# Editing a minibinder against a Treponema hemerythrin family protein

A greasy leucine with two lysines close by on its helix was the landmark of this site on a hemerythrin family protein from Treponema sp. The binder facing it was a 94-residue minibinder. All structures and binding outcomes here were computed, and none came from an assay.

Target sequence: MNTLTSSVTNLTDDKDLIRWDTKFALGIPIIDEQHKHLVELCNKVYTEVLASRLKYENDKNAQWQNAMAGTLKECVNYVATHFSNEEKIMKLVGYEQFSEHKNRHDEFTKKVLETAKGFESMDFSDAIKFCKFLYEWILSHIAHEDKLYVKKVLEYKKI

Starting binder: DDDDDDDSSSEAARARYFAIFQRALNALSEAFDRLEARPNGRRDPRYARFRAYASRLLAFLFDPPDFDDGVYDEAEAEDFSDSIVDLRDSIPDN

Residues below belong to the binder unless marked as the target's. In the starting model, helix 1 laid Leu28 and Phe32 against that leucine, target Leu92, and Leu25 against target Asn85, Lys88 and Ile89. Gln22 and Asn26 hydrogen-bonded to target Asn85 and Lys88 respectively, while salt bridges joined Arg14 to target Glu33 and Asp33 to target Lys91. Helix 2 and the following loop covered target Ile28 to Ile30 and reached the target's C-terminal stretch.

## Helix 1 and the periphery

The first mutant had leucine in place of Tyr17, methionine in place of Arg51 and lysine in place of Pro64. Predicted binding suffered badly, and the starting design remained the incumbent, meaning the best so far. Position 17 on helix 1 had no stable contact either way, while Met51 on helix 2 gave up a faint touch on target Tyr156. In the loop, lysine only grazed target Pro29, where proline had packed. The Arg14 salt bridge also vanished, so no single loss could be blamed.

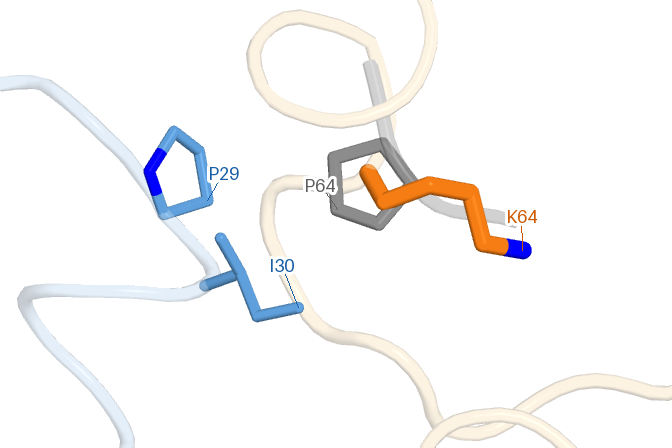
Lysine in place of Pro64 near target Pro29 and Ile30, with the old side chain gray, the new one orange and target residues blue. Only one of the repeated predictions is pictured each time, with dashes for its possible hydrogen bonds; the text goes by what most predictions agree on, which may be fewer bonds.

With phenylalanine in place of Arg14, leucine in place of Phe21 and isoleucine in place of Ser29, all on helix 1, the modelled interface was far worse than the incumbent's. Phe14 rested against target Glu33 but could not pair with its charge, and position 21 stayed out of steady contact. Ile29 reached target Lys91 and Leu92 as well as Lys88, yet Phe32 lost target Leu92, perhaps through crowding.

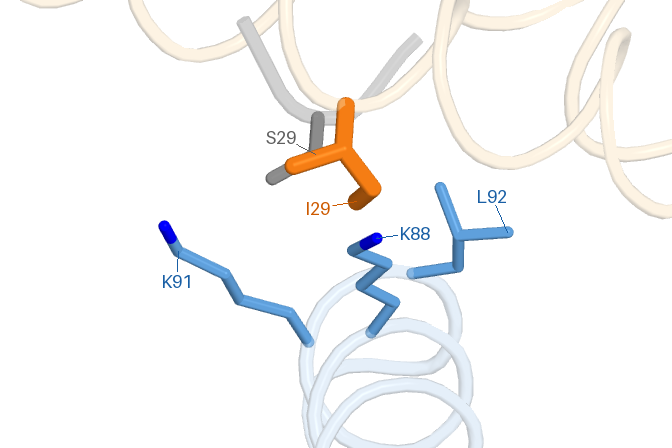
Isoleucine in place of Ser29, beside target Lys88, Lys91 and Leu92.

Given threonine in place of Ser90, the binder was expected to hold the target about as tightly, and the edit was not kept. Neither side chain made a lasting contact from this spot on helix 3.

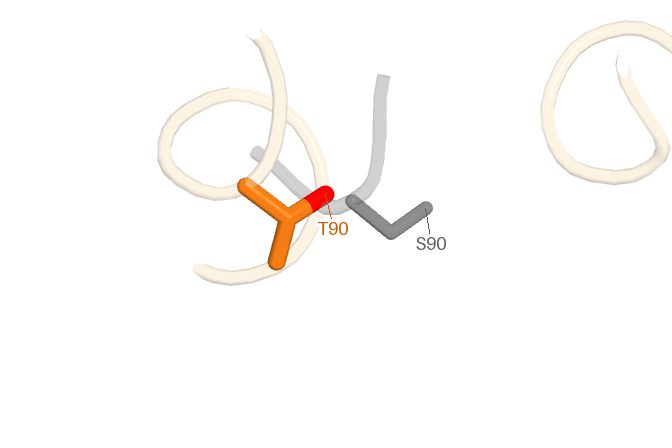
Threonine in place of Ser90, with no target residue near enough to draw.

Once aspartate went in place of Leu25, glutamine in place of Asp33 and valine in place of Ala59, the predicted interaction weakened sharply. No reliable pose emerged, leaving only the old contacts to reason from. Aspartate probably paid to bury a charge where leucine had packed, and neutral glutamine could not keep the salt bridge to target Lys91. Ala59, on helix 2, had made no stable contact.

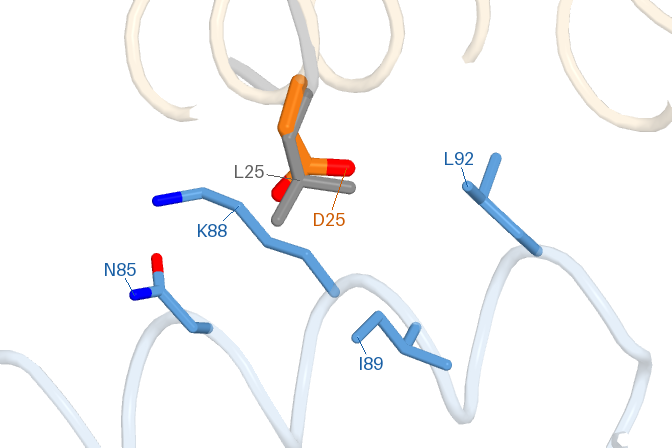
Aspartate in place of Leu25, overlaid on the earlier pose, with target Asn85, Lys88, Ile89 and Leu92.

Methionine in place of Gln22, with asparagine in place of both Arg51 and Ser55, made the modelled binder far less sticky. Its placement on the target was also uncertain. Methionine lacks the amide that had bonded to target Asn85, a plausible cost, although both helix 2 residues had brushed target Tyr156 and may have mattered too.

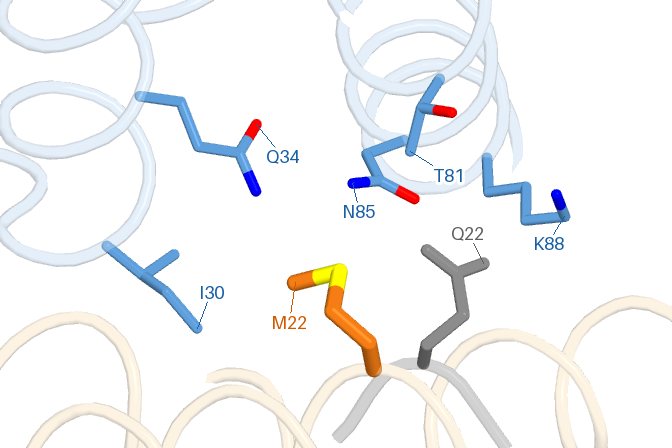
Methionine in place of Gln22, with target residues including Asn85 and Lys88.

## Helix 2 and the target's C-terminal stretch

With threonine in place of Ala54, predicted binding improved, and this mutant became the incumbent. Alanine had hardly reached target Leu92 and Tyr156, whereas threonine packed against the tyrosine. Phe32 also gained target Lys91, and Phe50 gained target Leu92. Because the edit came alone, it earned the credit, most likely by filling space that alanine's methyl group had left open.

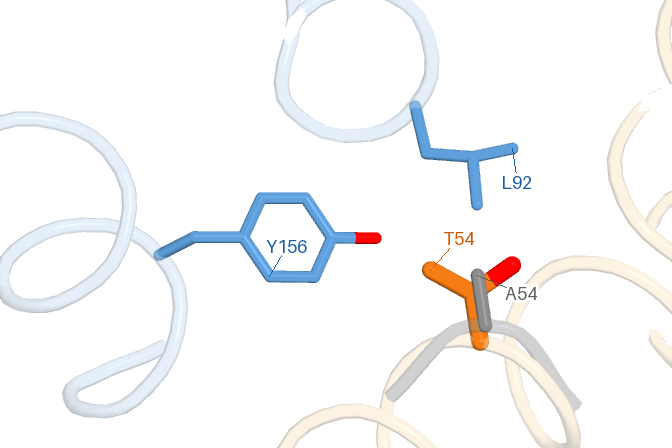
Threonine in place of Ala54, beside target Leu92 and Tyr156.

Next came glutamate in place of both Phe21 and Thr54, plus tyrosine in place of Phe62. The computed interface was worse than the incumbent's. Glu21 still met target Ile30, as Phe21 now did, but offered a charge to a hydrophobic partner. Glu54 lost the packing on target Tyr156. Tyr62 gained that tyrosine and a hydrogen bond to the backbone of target Lys157, while giving up target Ile28 and Val153. Leu25 also lost part of its footing.

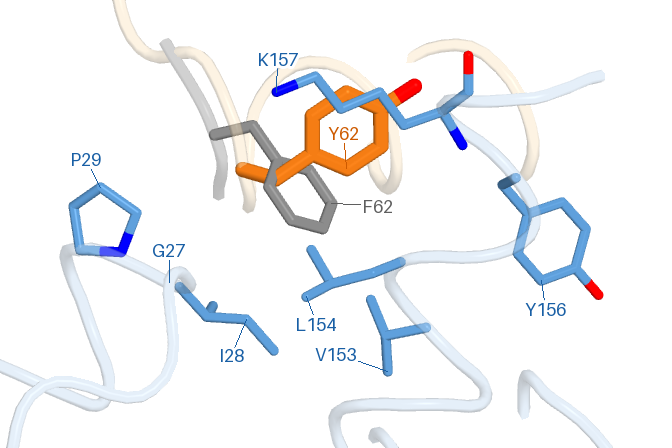
Tyrosine in place of Phe62, with target residues including Ile28, Val153, Leu154, Tyr156 and Lys157.

A mutant with threonine in place of Leu25, asparagine in place of Leu58 and methionine in place of Leu61 was expected to hold the target far more weakly. It found no convincing pose. Leu58 had lain against target Tyr156, and Leu61 against target Ile28 and Ile30. Smaller, more polar residues at 25 and 58 probably stripped hydrophobic packing from both helices at once.

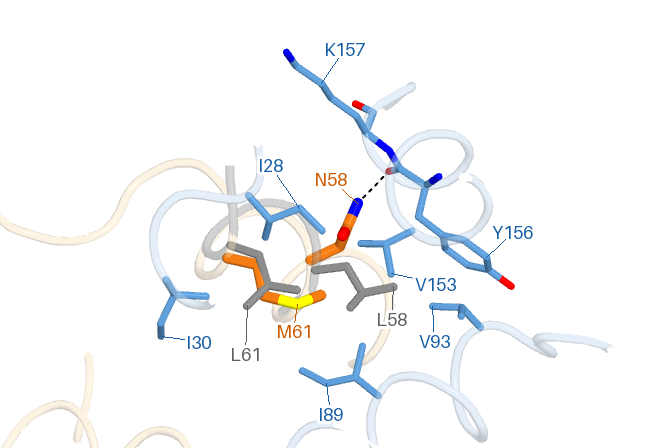
Methionine in place of Leu61 and asparagine in place of Leu58, with target residues including Ile28, Ile30, Val93 and Tyr156.

After alanine was put in place of Ser55, the predicted interaction was essentially unaltered, and the incumbent stayed. Both residues merely skimmed target Tyr156, suggesting that the hydroxyl contributed little.

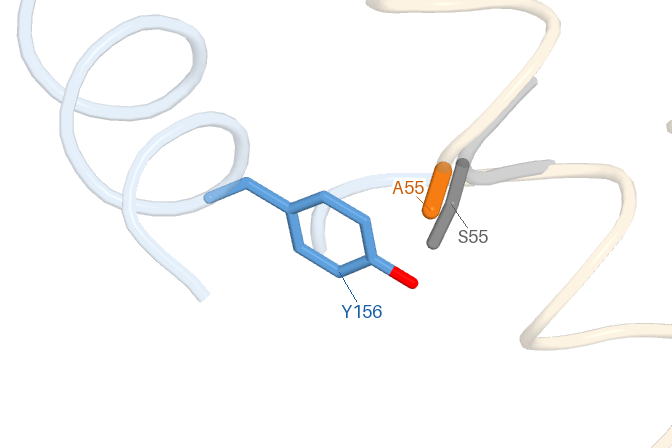
Alanine in place of Ser55, next to target Tyr156.

## The face shared by helices 1 and 2

Leucine in place of Phe18, phenylalanine in place of Leu25 and glycine in place of Ser29 left the binder much less sticky in the prediction. Leu18 lost the ring's contacts with target Ile30 and Glu33, and Phe25 traded target Asn85 for Leu92. Glycine gave up serine's packing on target Lys88 and its hydrogen bond to target Lys91, and its flexibility may also have loosened the helix.

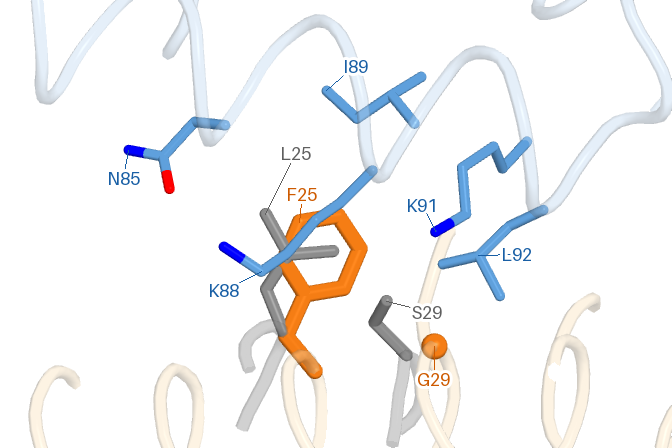
Phenylalanine in place of Leu25 and glycine in place of Ser29, with target Asn85, Lys88, Ile89, Lys91 and Leu92.

With arginine in place of both Phe32 and Phe62, and leucine in place of Glu36, predicted binding improved, and all three edits were carried forward. Arg32 left target Leu92 and hydrogen-bonded to the backbone of target Lys91, despite that lysine's like charge. Arg62 dropped target Ile28 and Lys157, kept target Val153 and Leu154, and bonded to the valine's backbone. Position 36 on helix 1 stayed clear, while Thr54 gained target Leu92. Arginine's long reach suits exposed backbone carbonyls, which may explain the gain, though no edit was tested alone.

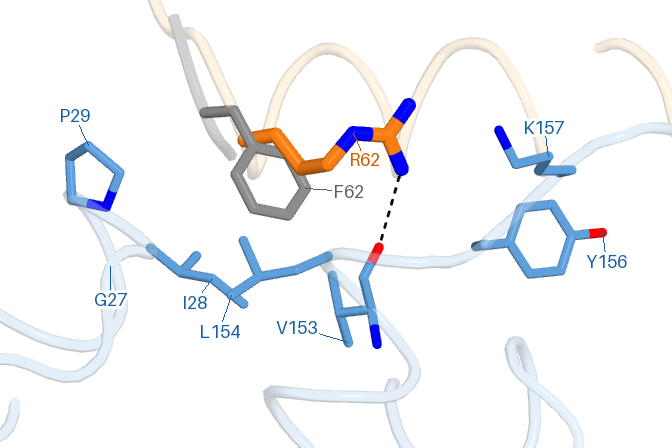
Arginine in place of Phe62, with target residues including Ile28, Val153, Leu154 and Lys157.

For isoleucine in place of Leu28, glutamine in place of Leu58 and lysine in place of Arg62, the modelled interface fell far below the new incumbent's. The pose shifted and all three positions disengaged: 28 from target Leu92, 58 from target Val93 and Tyr156, and 62 from target Val153 and Leu154. Leu61 also lost target Ile30. A polar amide on a hydrophobic patch was one plausible trigger.

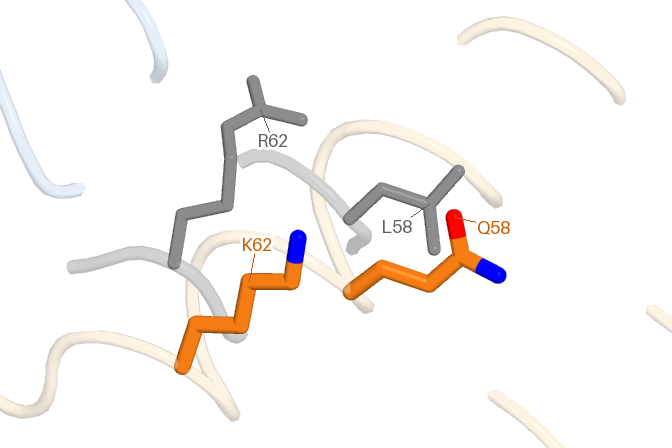
Lysine in place of Arg62 and glutamine in place of Leu58, with the old binder overlaid on the new pose and no target residue near enough to draw.

Given lysine in place of Arg32, isoleucine in place of Leu57 and alanine in place of Pro64, the expected hold was about equally tight, so the incumbent remained. Lys32 kept the backbone bond to target Lys91, Ala64 still met target Pro29, and Ile57 lost a marginal touch on target Leu92. Arg62 let go of target Val153, a loss perhaps offset by new contacts such as a Ser55 hydrogen bond to target Tyr156.

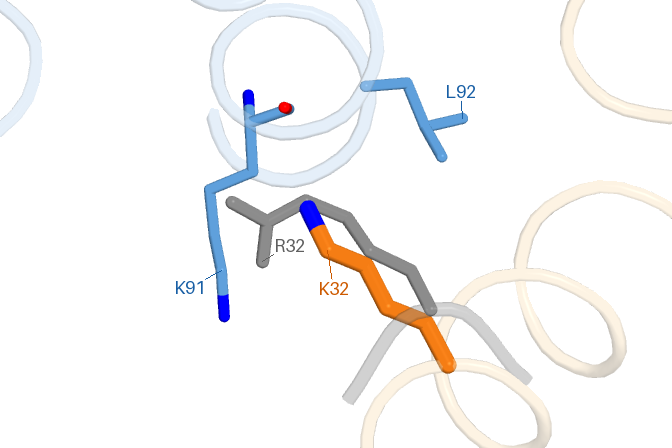
Lysine in place of Arg32, beside target Lys91 and Leu92.

Once tryptophan stood in place of Phe18, serine in place of Gln22 and histidine in place of Leu25, the computed interaction weakened greatly. Trp18 kept target Ile30 but lost target Glu33. Serine was apparently too short to bond to target Asn85. His25 bonded to the backbone of target Lys88 but abandoned target Asn85 and Ile89, possibly a poor exchange for leucine's nonpolar fit.

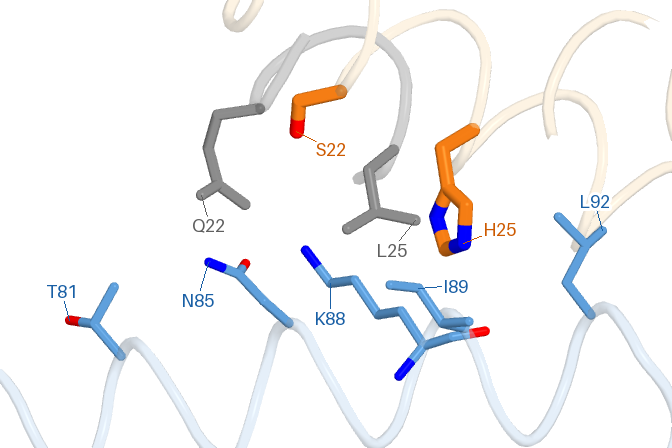
Histidine in place of Leu25 and serine in place of Gln22, with target Thr81, Asn85, Lys88, Ile89 and Leu92.

## The loop and the rim of the interface

Methionine in place of Pro64 made the modelled binder no more or less sticky and was not retained. It lay against target Pro29 as proline had, so the rigid ring seemed dispensable.

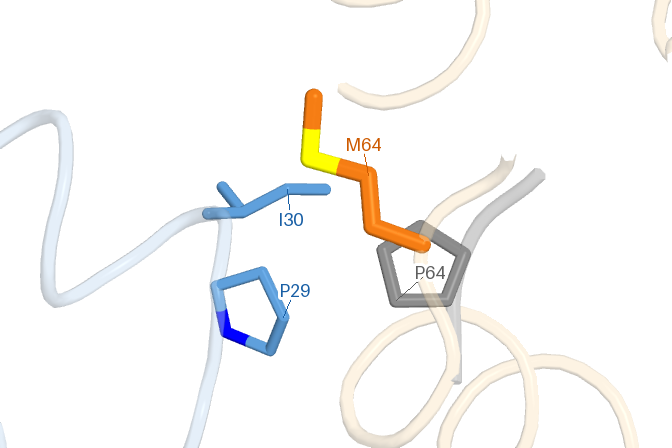
Methionine in place of Pro64, near target Pro29 and Ile30.

Alanine in place of Ser55 came up again on the current incumbent, and predicted binding was unaffected, so serine stayed. A glancing contact with target Tyr156 survived, while an equally faint one with target Lys158 disappeared.

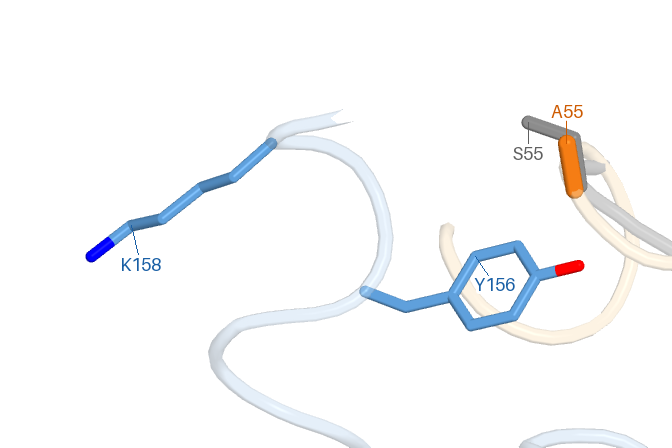
Alanine in place of Ser55, with target Tyr156 and Lys158.

With leucine in place of both Phe18 and Arg32, and tyrosine in place of Leu57, the predicted interface bettered the incumbent's, and the edits were kept. Leu32 exchanged the backbone bond for packing on both target Lys91 and Leu92, removing the nearby like charge. Leu18 now only brushed target Ile30, and Tyr57 only brushed target Ile89 and Leu92, so their contacts explained little. Elsewhere, Arg51 hydrogen-bonded to target Tyr156, while target Ile30 gained packing from Phe60 and a backbone-to-backbone bond from Leu61. The trio may have helped helix 2 settle.

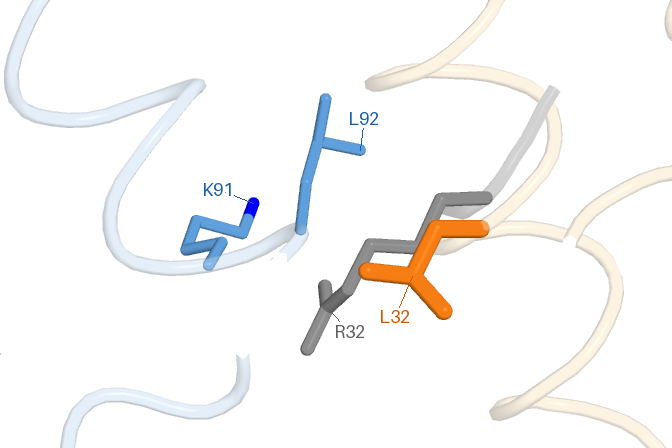
Leucine in place of Arg32, beside target Lys91 and Leu92.

## The whole interface

That last mutant was the best overall, with far better predicted binding than the start.

Final binder: DDDDDDDSSSEAARARYLAIFQRALNALSEALDRLLARPNGRRDPRYARFRAYTSRYLAFLRDPPDFDDGVYDEAEAEDFSDSIVDLRDSIPDN

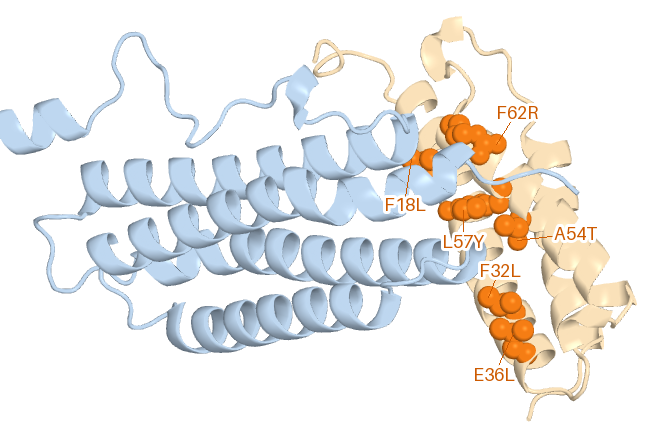
The final complex, with the target pale blue, the binder pale orange and side chains that differ from the start as orange spheres.

The predictions favored a hydrophobic core: Leu25, Leu28, Leu32 and Phe50 over target Ile89 and Leu92, Leu58 on target Val93 and Tyr156, and Phe60 and Leu61 on target Ile30. Threonine at 54, against target Tyr156, was the only gain traced to a single edit. Around that core, the favored design kept polar partners: Gln22, Asn26 and Asp33 for target Asn85, Lys88 and Lys91, Arg51 for target Tyr156, and Arg62 for the backbone of target Val153. Position 55 tolerated alanine, 64 methionine and 90 threonine.

The predictions disfavored every mutant that replaced Leu25, whether with a charged, polar or aromatic residue, as well as those that made 58 polar, put glutamate at 54, or changed Gln22 or Ser29. Those edits always came with others, so each was a suspect rather than a proven cause. The safer course in these models was to keep the central leucines and their hydrogen-bonding neighbors, and leave charges at the rim.